Sequence changes in a minibinder against a MoaD/ThiS family protein

The target was a MoaD/ThiS family protein from Bacteroidota.

Target sequence: MKIHVLTFGVINEIISDNNFEVESACTVLQLRNYLNTHHTALMELPYLIAVNNAIAPEQLILDAEDEIALLPPFSGG

Starting binder sequence: SRRAAIEELLRAQRGQAGSNSFEDFVRIQKYFFWPYLETEEERRRLEDVLRRGRAGEIKDPDELLREIREVFQ

Here is the predicted structure of the unmutated complex.
């Protein structure tokens, strides 16, 4: 299954190829583990994963047509 | 309550305003506020605010967040 992820802020400096091939029935948690393994700088960033129009729970199963976005972590508050 | 959740999100997003370019700040807001939409009118108004933000018609984060607050009032 081919997916495209949107990146914002500092994540653009870490990920240069935004297209990934993942297994069918890939969960948000599995995507996070894949990204962190292939881009270890992401392990230092508690970024959020959004699917379509909302921050996604880790158990959500991705579909090839989903809009996936990696959002930078909050700073300040 | 929805109102309390919206105010908490607005506070959190205001704290984020300096962490990204304004263009990116505008683009991420839908991921936080879209789940709270209850009517088609609210959706249309939120889409209009975000479209105007992306088009450069809203000048700064405070103005953007003020308009978003108004969608949910």
């Amino acid at each position: 299954m081919k997916i495209h992820v949107l990146t914002f802020g500092v994540i653009n400096e870490i990920i240069s190829d935004n297209n990934f091939e993942v297994e069918s029935a890939c969960t948000v948690l599995q995507l996070r583990n894949y990204l962190n393994t292939h881009h270890t700088a992401l392990m230092e960033l508690p970024y959020l994963i959004a699917v379509n129009n909302a921050i996604a729970p880790e158990q959500l199963i991705l579909d090839a047509e989903d809009e996936i976005a990696l959002l930078p972590p909050f700073s300040g508050g | 309550s929805r109102r309390a959740a919206i105010e908490e999100l607005l506070r959190a997003q205001r704290g984020q305003a300096g962490s990204n370019s304004f263009e990116d700040f505008v683009r991420i807001q839908k991921y936080f506020f879209w789940p709270y939409l209850e009517t088609e009118e609210e959706r249309r108004r939120l889409e209009d605010v975000l479209r105007r933000g992306r088009a450069g018609e809203i000048k700064d984060p405070d103005e953007l967040l003020r308009e978003i607050r108004e969608v949910f009032q």

All structures and binding outcomes described here were predicted by computation, and none was measured.

The starting binder served as the initial reference, and the first mutant carried Y31F. On the binder's second helix, Y31 lay against target A50, N52, N53, A69 and L71 and hydrogen bonded to target E67. The change was predicted to be severely damaging. The mutant could not be placed reliably on the target. Phenylalanine lacks only the hydroxyl of tyrosine, so that group and its bond to E67 were probably central to anchoring the helix.

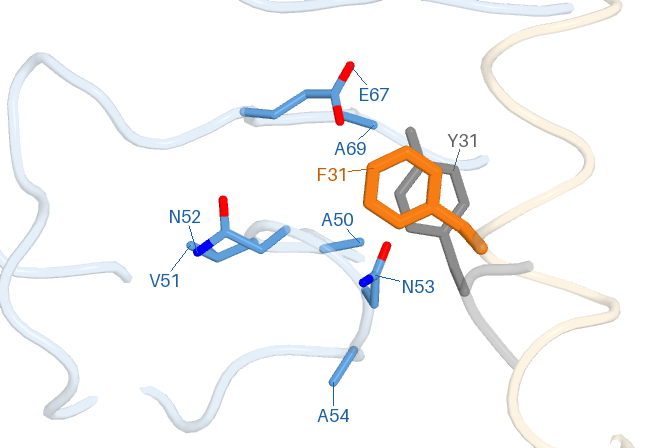
Binder change Y31F near target A50, N52, N53, E67 and A69, with the old side chain in gray, the new one in orange and target residues in blue. These views use one predicted model apiece and draw its polar contacts as dashes; the text follows the consensus of the predictions, so the two can differ.

The next mutant was Q13F+Y31R+P35Y. In the reference, Q13 on the first helix grazed target F74, Y31 bonded to target E67, and P35 rested on target A54. The modelled interaction got much weaker, and no dependable binding arrangement emerged. Arginine could in principle pair with E67, but it lacks the ring that tyrosine laid against the target. That loss was a plausible cause, although the other two changes may have contributed.

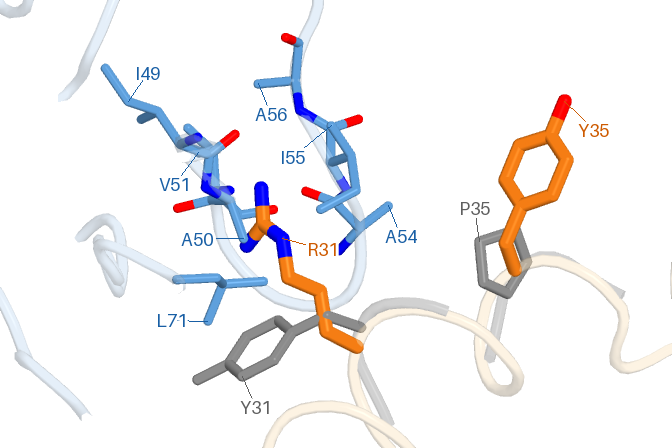
Y31R and P35Y, with the mutant laid onto the earlier design's pose, near target A50, A54, I55 and L71.

D24N+I28L+Y31H altered three positions along the second helix. D24 touched target F8 and hydrogen bonded to the backbone of target G9, I28 sat against target F8 and L71, and Y31 reached target E67. This mutant was a far poorer predicted binder, and its position on the target was uncertain. The shorter histidine may have fallen short of E67, but its effect could not be separated from the lost charge at 24 or the altered branching at 28.

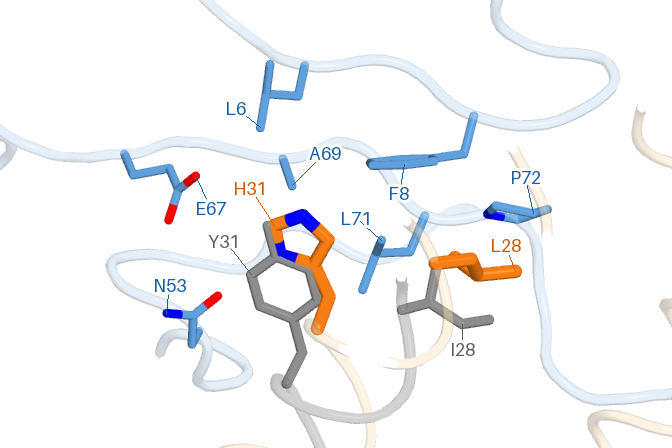
Y31H and I28L, shown with target F8, N53, E67, A69 and L71.

A12Q+Q13R lay on the first helix, where A12 had no persistent target contact and Q13 only brushed target F74. The pair was predicted to be beneficial, and the mutant became the reference. Q12 found no steady partner, R13 still only brushed F74, and binder I28 lost its contact with target L71. These contacts did not explain the gain.

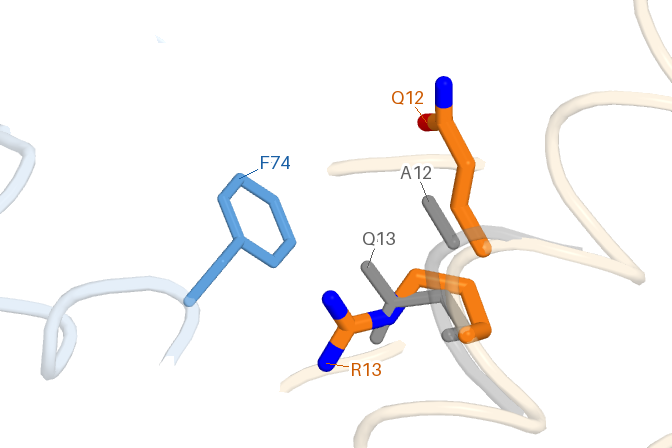
Q13R and A12Q, shown with target F74.

S19E replaced a first-helix serine that hydrogen bonded to target S75. It was predicted to be neutral, and the reference was retained. The glutamate made no lasting contact with the target, which suggested that the serine's hydrogen bond was dispensable.

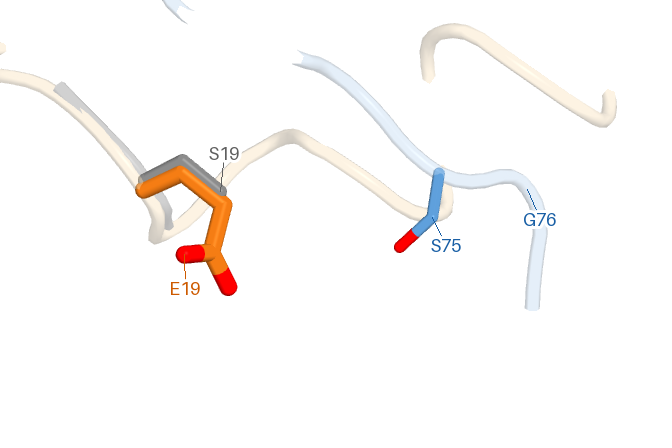
S19E beside target S75 and G76.

D24E lengthened the acidic side chain that touched target F8 and bonded to the backbone of target G9. It was predicted to diminish binding sharply and was not kept. E24 preserved both contacts and added a hydrogen bond to target N12, while binder F32 lost contact with target I55. The longer side chain may have shifted the helix in this background, at a cost that the extra hydrogen bond did not repay.

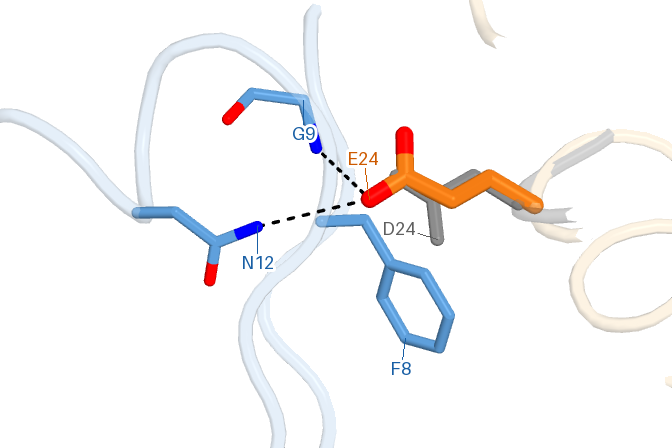
D24E with target F8, G9 and N12.

In G15S+S19E+W34H, the replaced residues were G15, which had no regular target partner, S19, which bonded to target S75, and W34, which leaned on target N53. The modelled interaction got stronger, and all three changes entered the reference. Neither S15 nor E19 made a steady contact, and H34 stayed on N53. Elsewhere, binder N20 came to rest on target P72 and binder I28 regained target L71. Serine may have steadied the first helix relative to glycine, or histidine may have suited the polar N53, but neither change was tested alone.

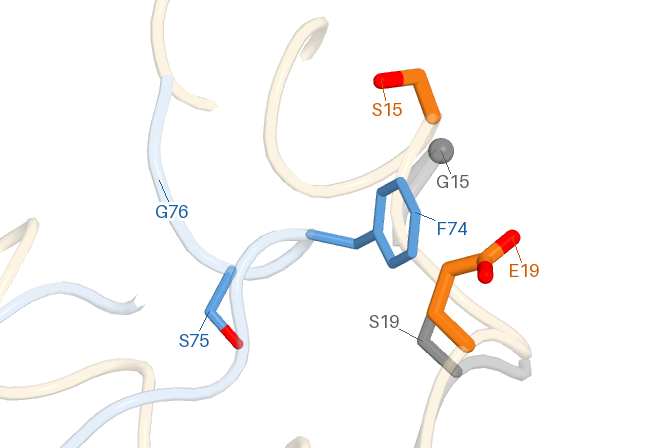
S19E and G15S near target F74, S75 and G76.

N20V changed a residue in the loop between the first two helices, where the asparagine touched target P72. It was predicted to boost binding and was carried into the reference. V20 settled against target G9, and binder Q16 gained hydrogen bonds to the backbone of target P72 and P73. A compact nonpolar side chain probably fitted well over the glycine, which has no side chain to obstruct it, and may have brought the first helix into better register.

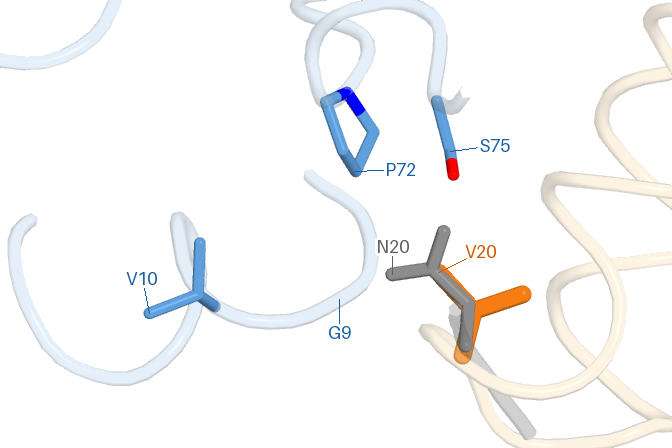
N20V among target G9, V10, P72 and S75.

R13I+E19Y followed. In the model of the updated reference, R13 lay against target F74, and E19 both touched and hydrogen bonded to target S75. The pair was predicted to be strongly deleterious and was dropped. I13 kept the F74 contact and binder Q12 joined it there, but Y19 only skimmed target G9 and V10. Exchanging the S75 contact for a poorly seated ring may have been costly, though the loss of the arginine could also have mattered.

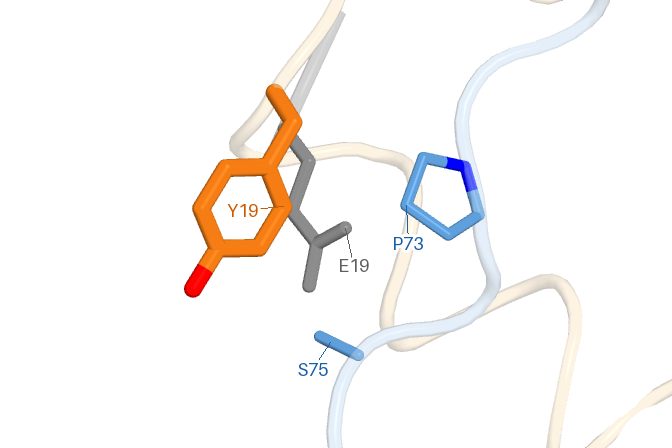
E19Y, shown with target P73 and S75.

R13V+I28F+H34Y replaced residues that contacted the target at F74, at F8 and L71, and at N53, respectively. The mutant was a much poorer predicted binder than the reference. Each new side chain kept the same partners, and binder Q12 also reached F74, but the hydrogen bonds from binder E19 to target S75 and from binder D24 to the target G9 backbone disappeared. The bulkier rings may have pushed the binder out of position for these bonds, which depend on close geometry.

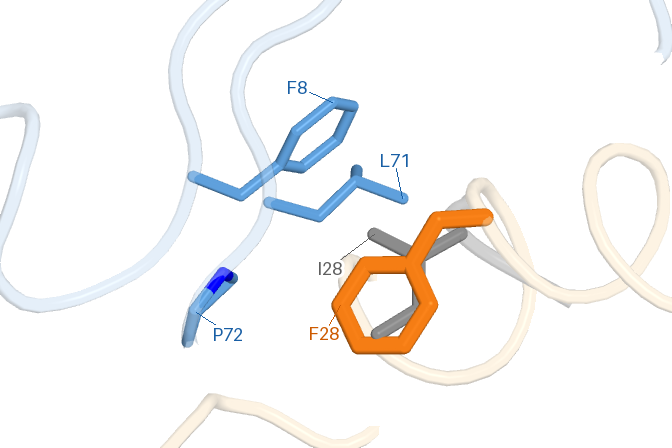
I28F with target F8, L71 and P72.

R27Q removed a positive charge from a second-helix residue that lay against target F8. The change was predicted to be tolerated, with no clear gain, so the reference stood. Q27 rested on F8 as well. The contact probably relied on the carbon stem that both side chains offer to the ring, and little on charge.

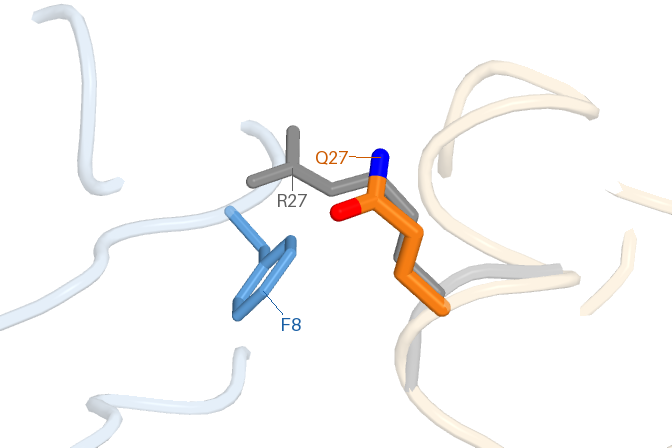
R27Q beside target F8.

D24L+R27E+F32Y changed two neighbors of target F8, of which D24 also bonded to target G9, together with F32, which nestled among target L48, I55, L71 and F74. The combination was predicted to be highly damaging. No trustworthy complex was obtained, so the new contacts were unknown. Leucine cannot form a side-chain hydrogen bond, glutamate reversed the charge at 27, and tyrosine added a hydroxyl at a position facing nonpolar residues. Any of these could have been responsible.

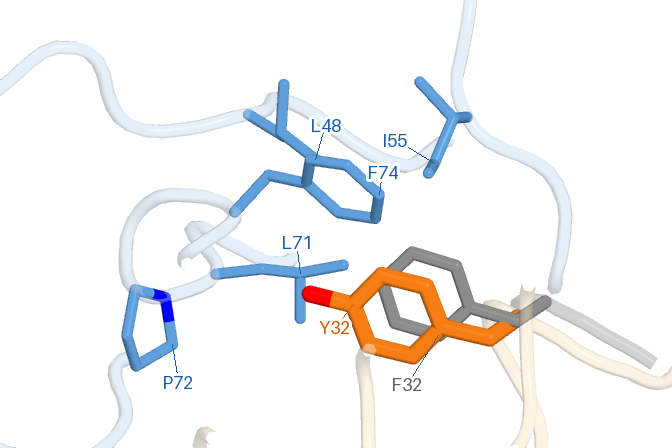
F32Y among target L48, I55, L71, P72 and F74.

R13L+I28A+K30R affected the contacts of R13 with target F74 and of I28 with target F8 and L71, along with the salt bridge from K30 to target E67. The modelled interaction became far weaker, and the binder had no well-defined placement. Alanine may have left a gap over F8 and L71, while arginine kept the charge at 30 but altered its reach. The share of each change remained unresolved.

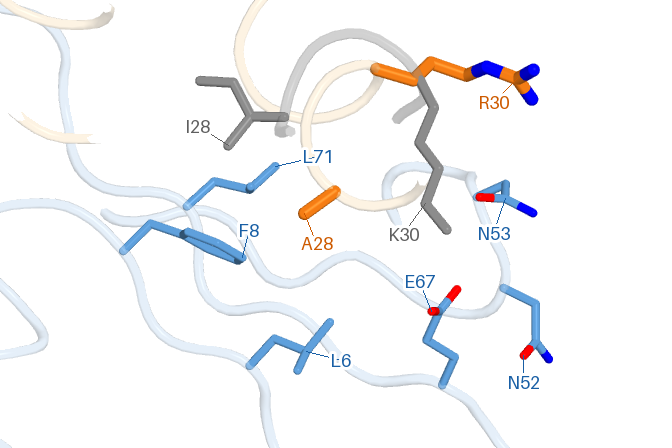
I28A and K30R near target L6, F8, N52, E67 and L71.

E23D shortened a second-helix residue that had no sustained contact with the target. Predicted binding was essentially unchanged, and the reference kept E23. D23 did not engage the target either, as might be expected for a swap that preserved charge outside the contact surface.

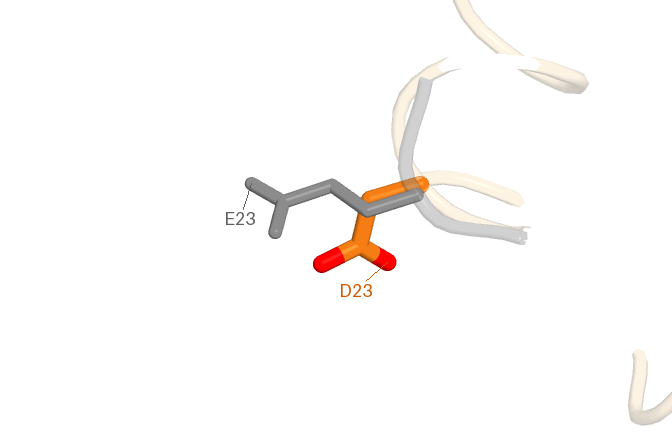
E23D, with no target residue close enough to be drawn.

In R3E+E19K+Y36F, only E19 had a steady partner beforehand, target S75. The mutant was predicted to be deleterious and was set aside. None of the new residues held a target contact. Binder R13 also came away from target F74, and binder Q16 lost its bonds to the backbone of target P72 and P73. The two charge reversals on the first helix may have loosened its hold on this target loop, although a role for Y36F was not excluded.

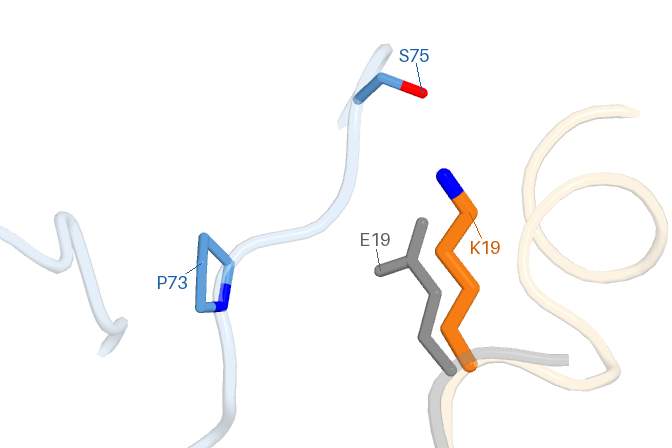
E19K near target P73 and S75.

G18D put an acidic side chain on the first helix, at a glycine with no stable target contact. It was predicted to be neutral and was not adopted. D18 likewise stayed clear of the target, which probably left room for the added bulk and charge.

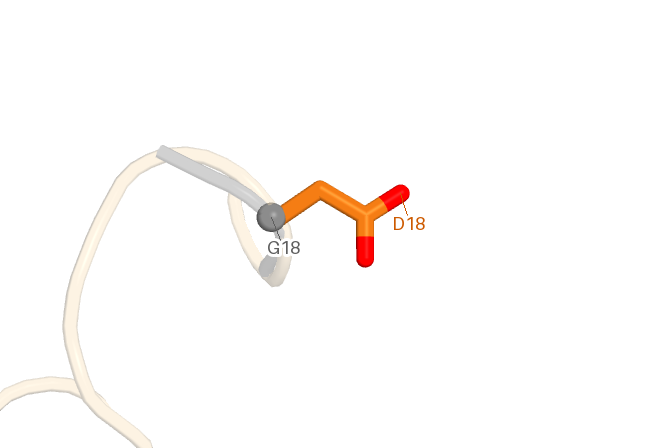
G18D, with no target residue near enough to appear.

F32W+H34N enlarged the ring that sat among target L48, I55, L71 and F74 and replaced the histidine resting on target N53. The pair was predicted to diminish binding, so the reference remained. N34 still touched N53, and W32 kept L48, I55 and F74 but no longer reached L71. Tryptophan may have fitted this nonpolar patch less closely than phenylalanine, though the change at 34 could have contributed.

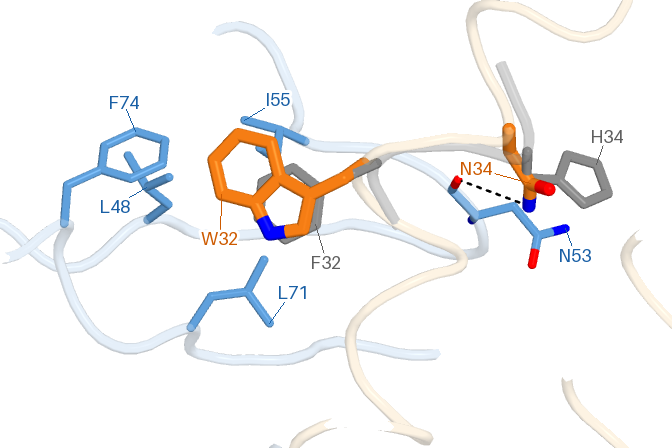
F32W and H34N with target L48, N53, I55, L71 and F74.

D24E was made again, now in the reference that had acquired G15S+S19E+N20V+W34H. D24 still touched target F8 and bonded to the backbone of target G9. Here the change was predicted to be tolerated, without displacing the reference. E24 again kept both contacts and added a bond to target N12. Binder Q16 gained contact with target S75 and binder I28 with target F74, while the hydrogen bonds from Q16 to target P72 and P73 and from binder E19 to S75 were lost. These gains and losses may have cancelled. Binder F32 also stayed on target I55 this time, a possible reason for the milder result.

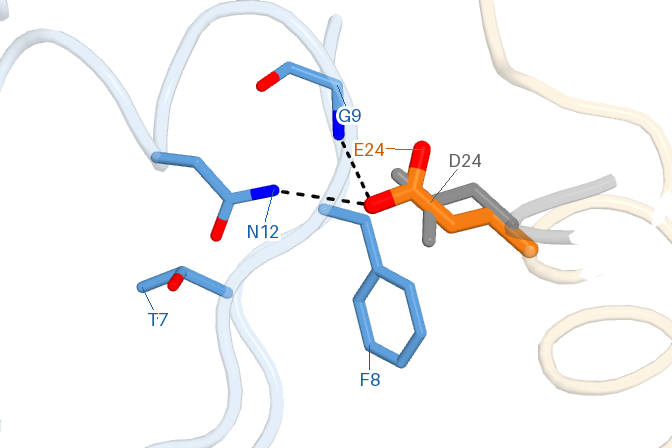
D24E with target T7, F8, G9 and N12.

The best design overall was the reference established by N20V. It carried A12Q+Q13R+G15S+S19E+N20V+W34H, was a far better predicted binder than the starting design, and had a confidently modelled interface.

Final binder sequence: SRRAAIEELLRQRRSQAGEVSFEDFVRIQKYFFHPYLETEEERRRLEDVLRRGRAGEIKDPDELLREIREVFQ

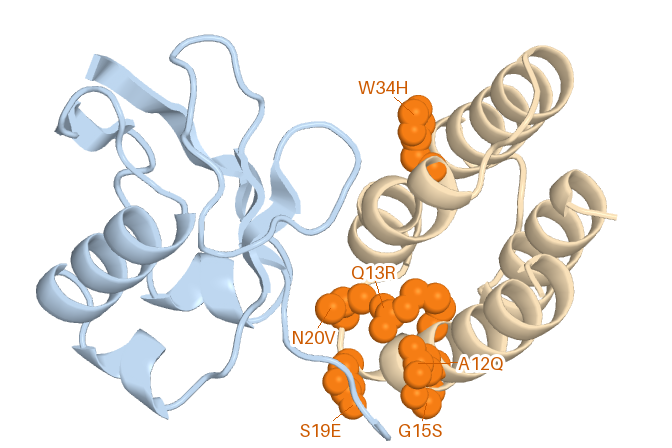
The whole final complex, with the target in pale blue, the binder in pale orange and the side chains that differ from the start as orange spheres.

The predictions favored a binder whose second helix laid closely fitting side chains across the target's nonpolar strand residues and adjoining loops. The clearest requirement was tyrosine at 31, with its ring against target A50, N52, N53, A69 and L71 and its hydroxyl available to target E67. Phenylalanine at 32 covered target L48, I55, L71 and F74, isoleucine at 28 spanned target F8 and L71, lysine at 30 paired with E67, and proline at 35 rested on target A54. Support for these four was less direct, since they were only replaced alongside other changes. Aspartate was the safer choice at 24 for bonding to the target G9 backbone, whereas position 27 accepted either arginine or glutamine against F8.

The predicted gains came from around this core. Valine at 20, against target G9, was the only change shown to help on its own. The favored design also had R13 on target F74, Q16 bonded to the backbone of target P72 and P73, E19 at target S75 and H34 on target N53. The predictions argued most firmly against replacing Y31. With less certainty about the individual causes, they also disfavored reshaping position 28, placing a larger or more polar ring at 32, using nonpolar residues at 13, and putting tyrosine or lysine at 19.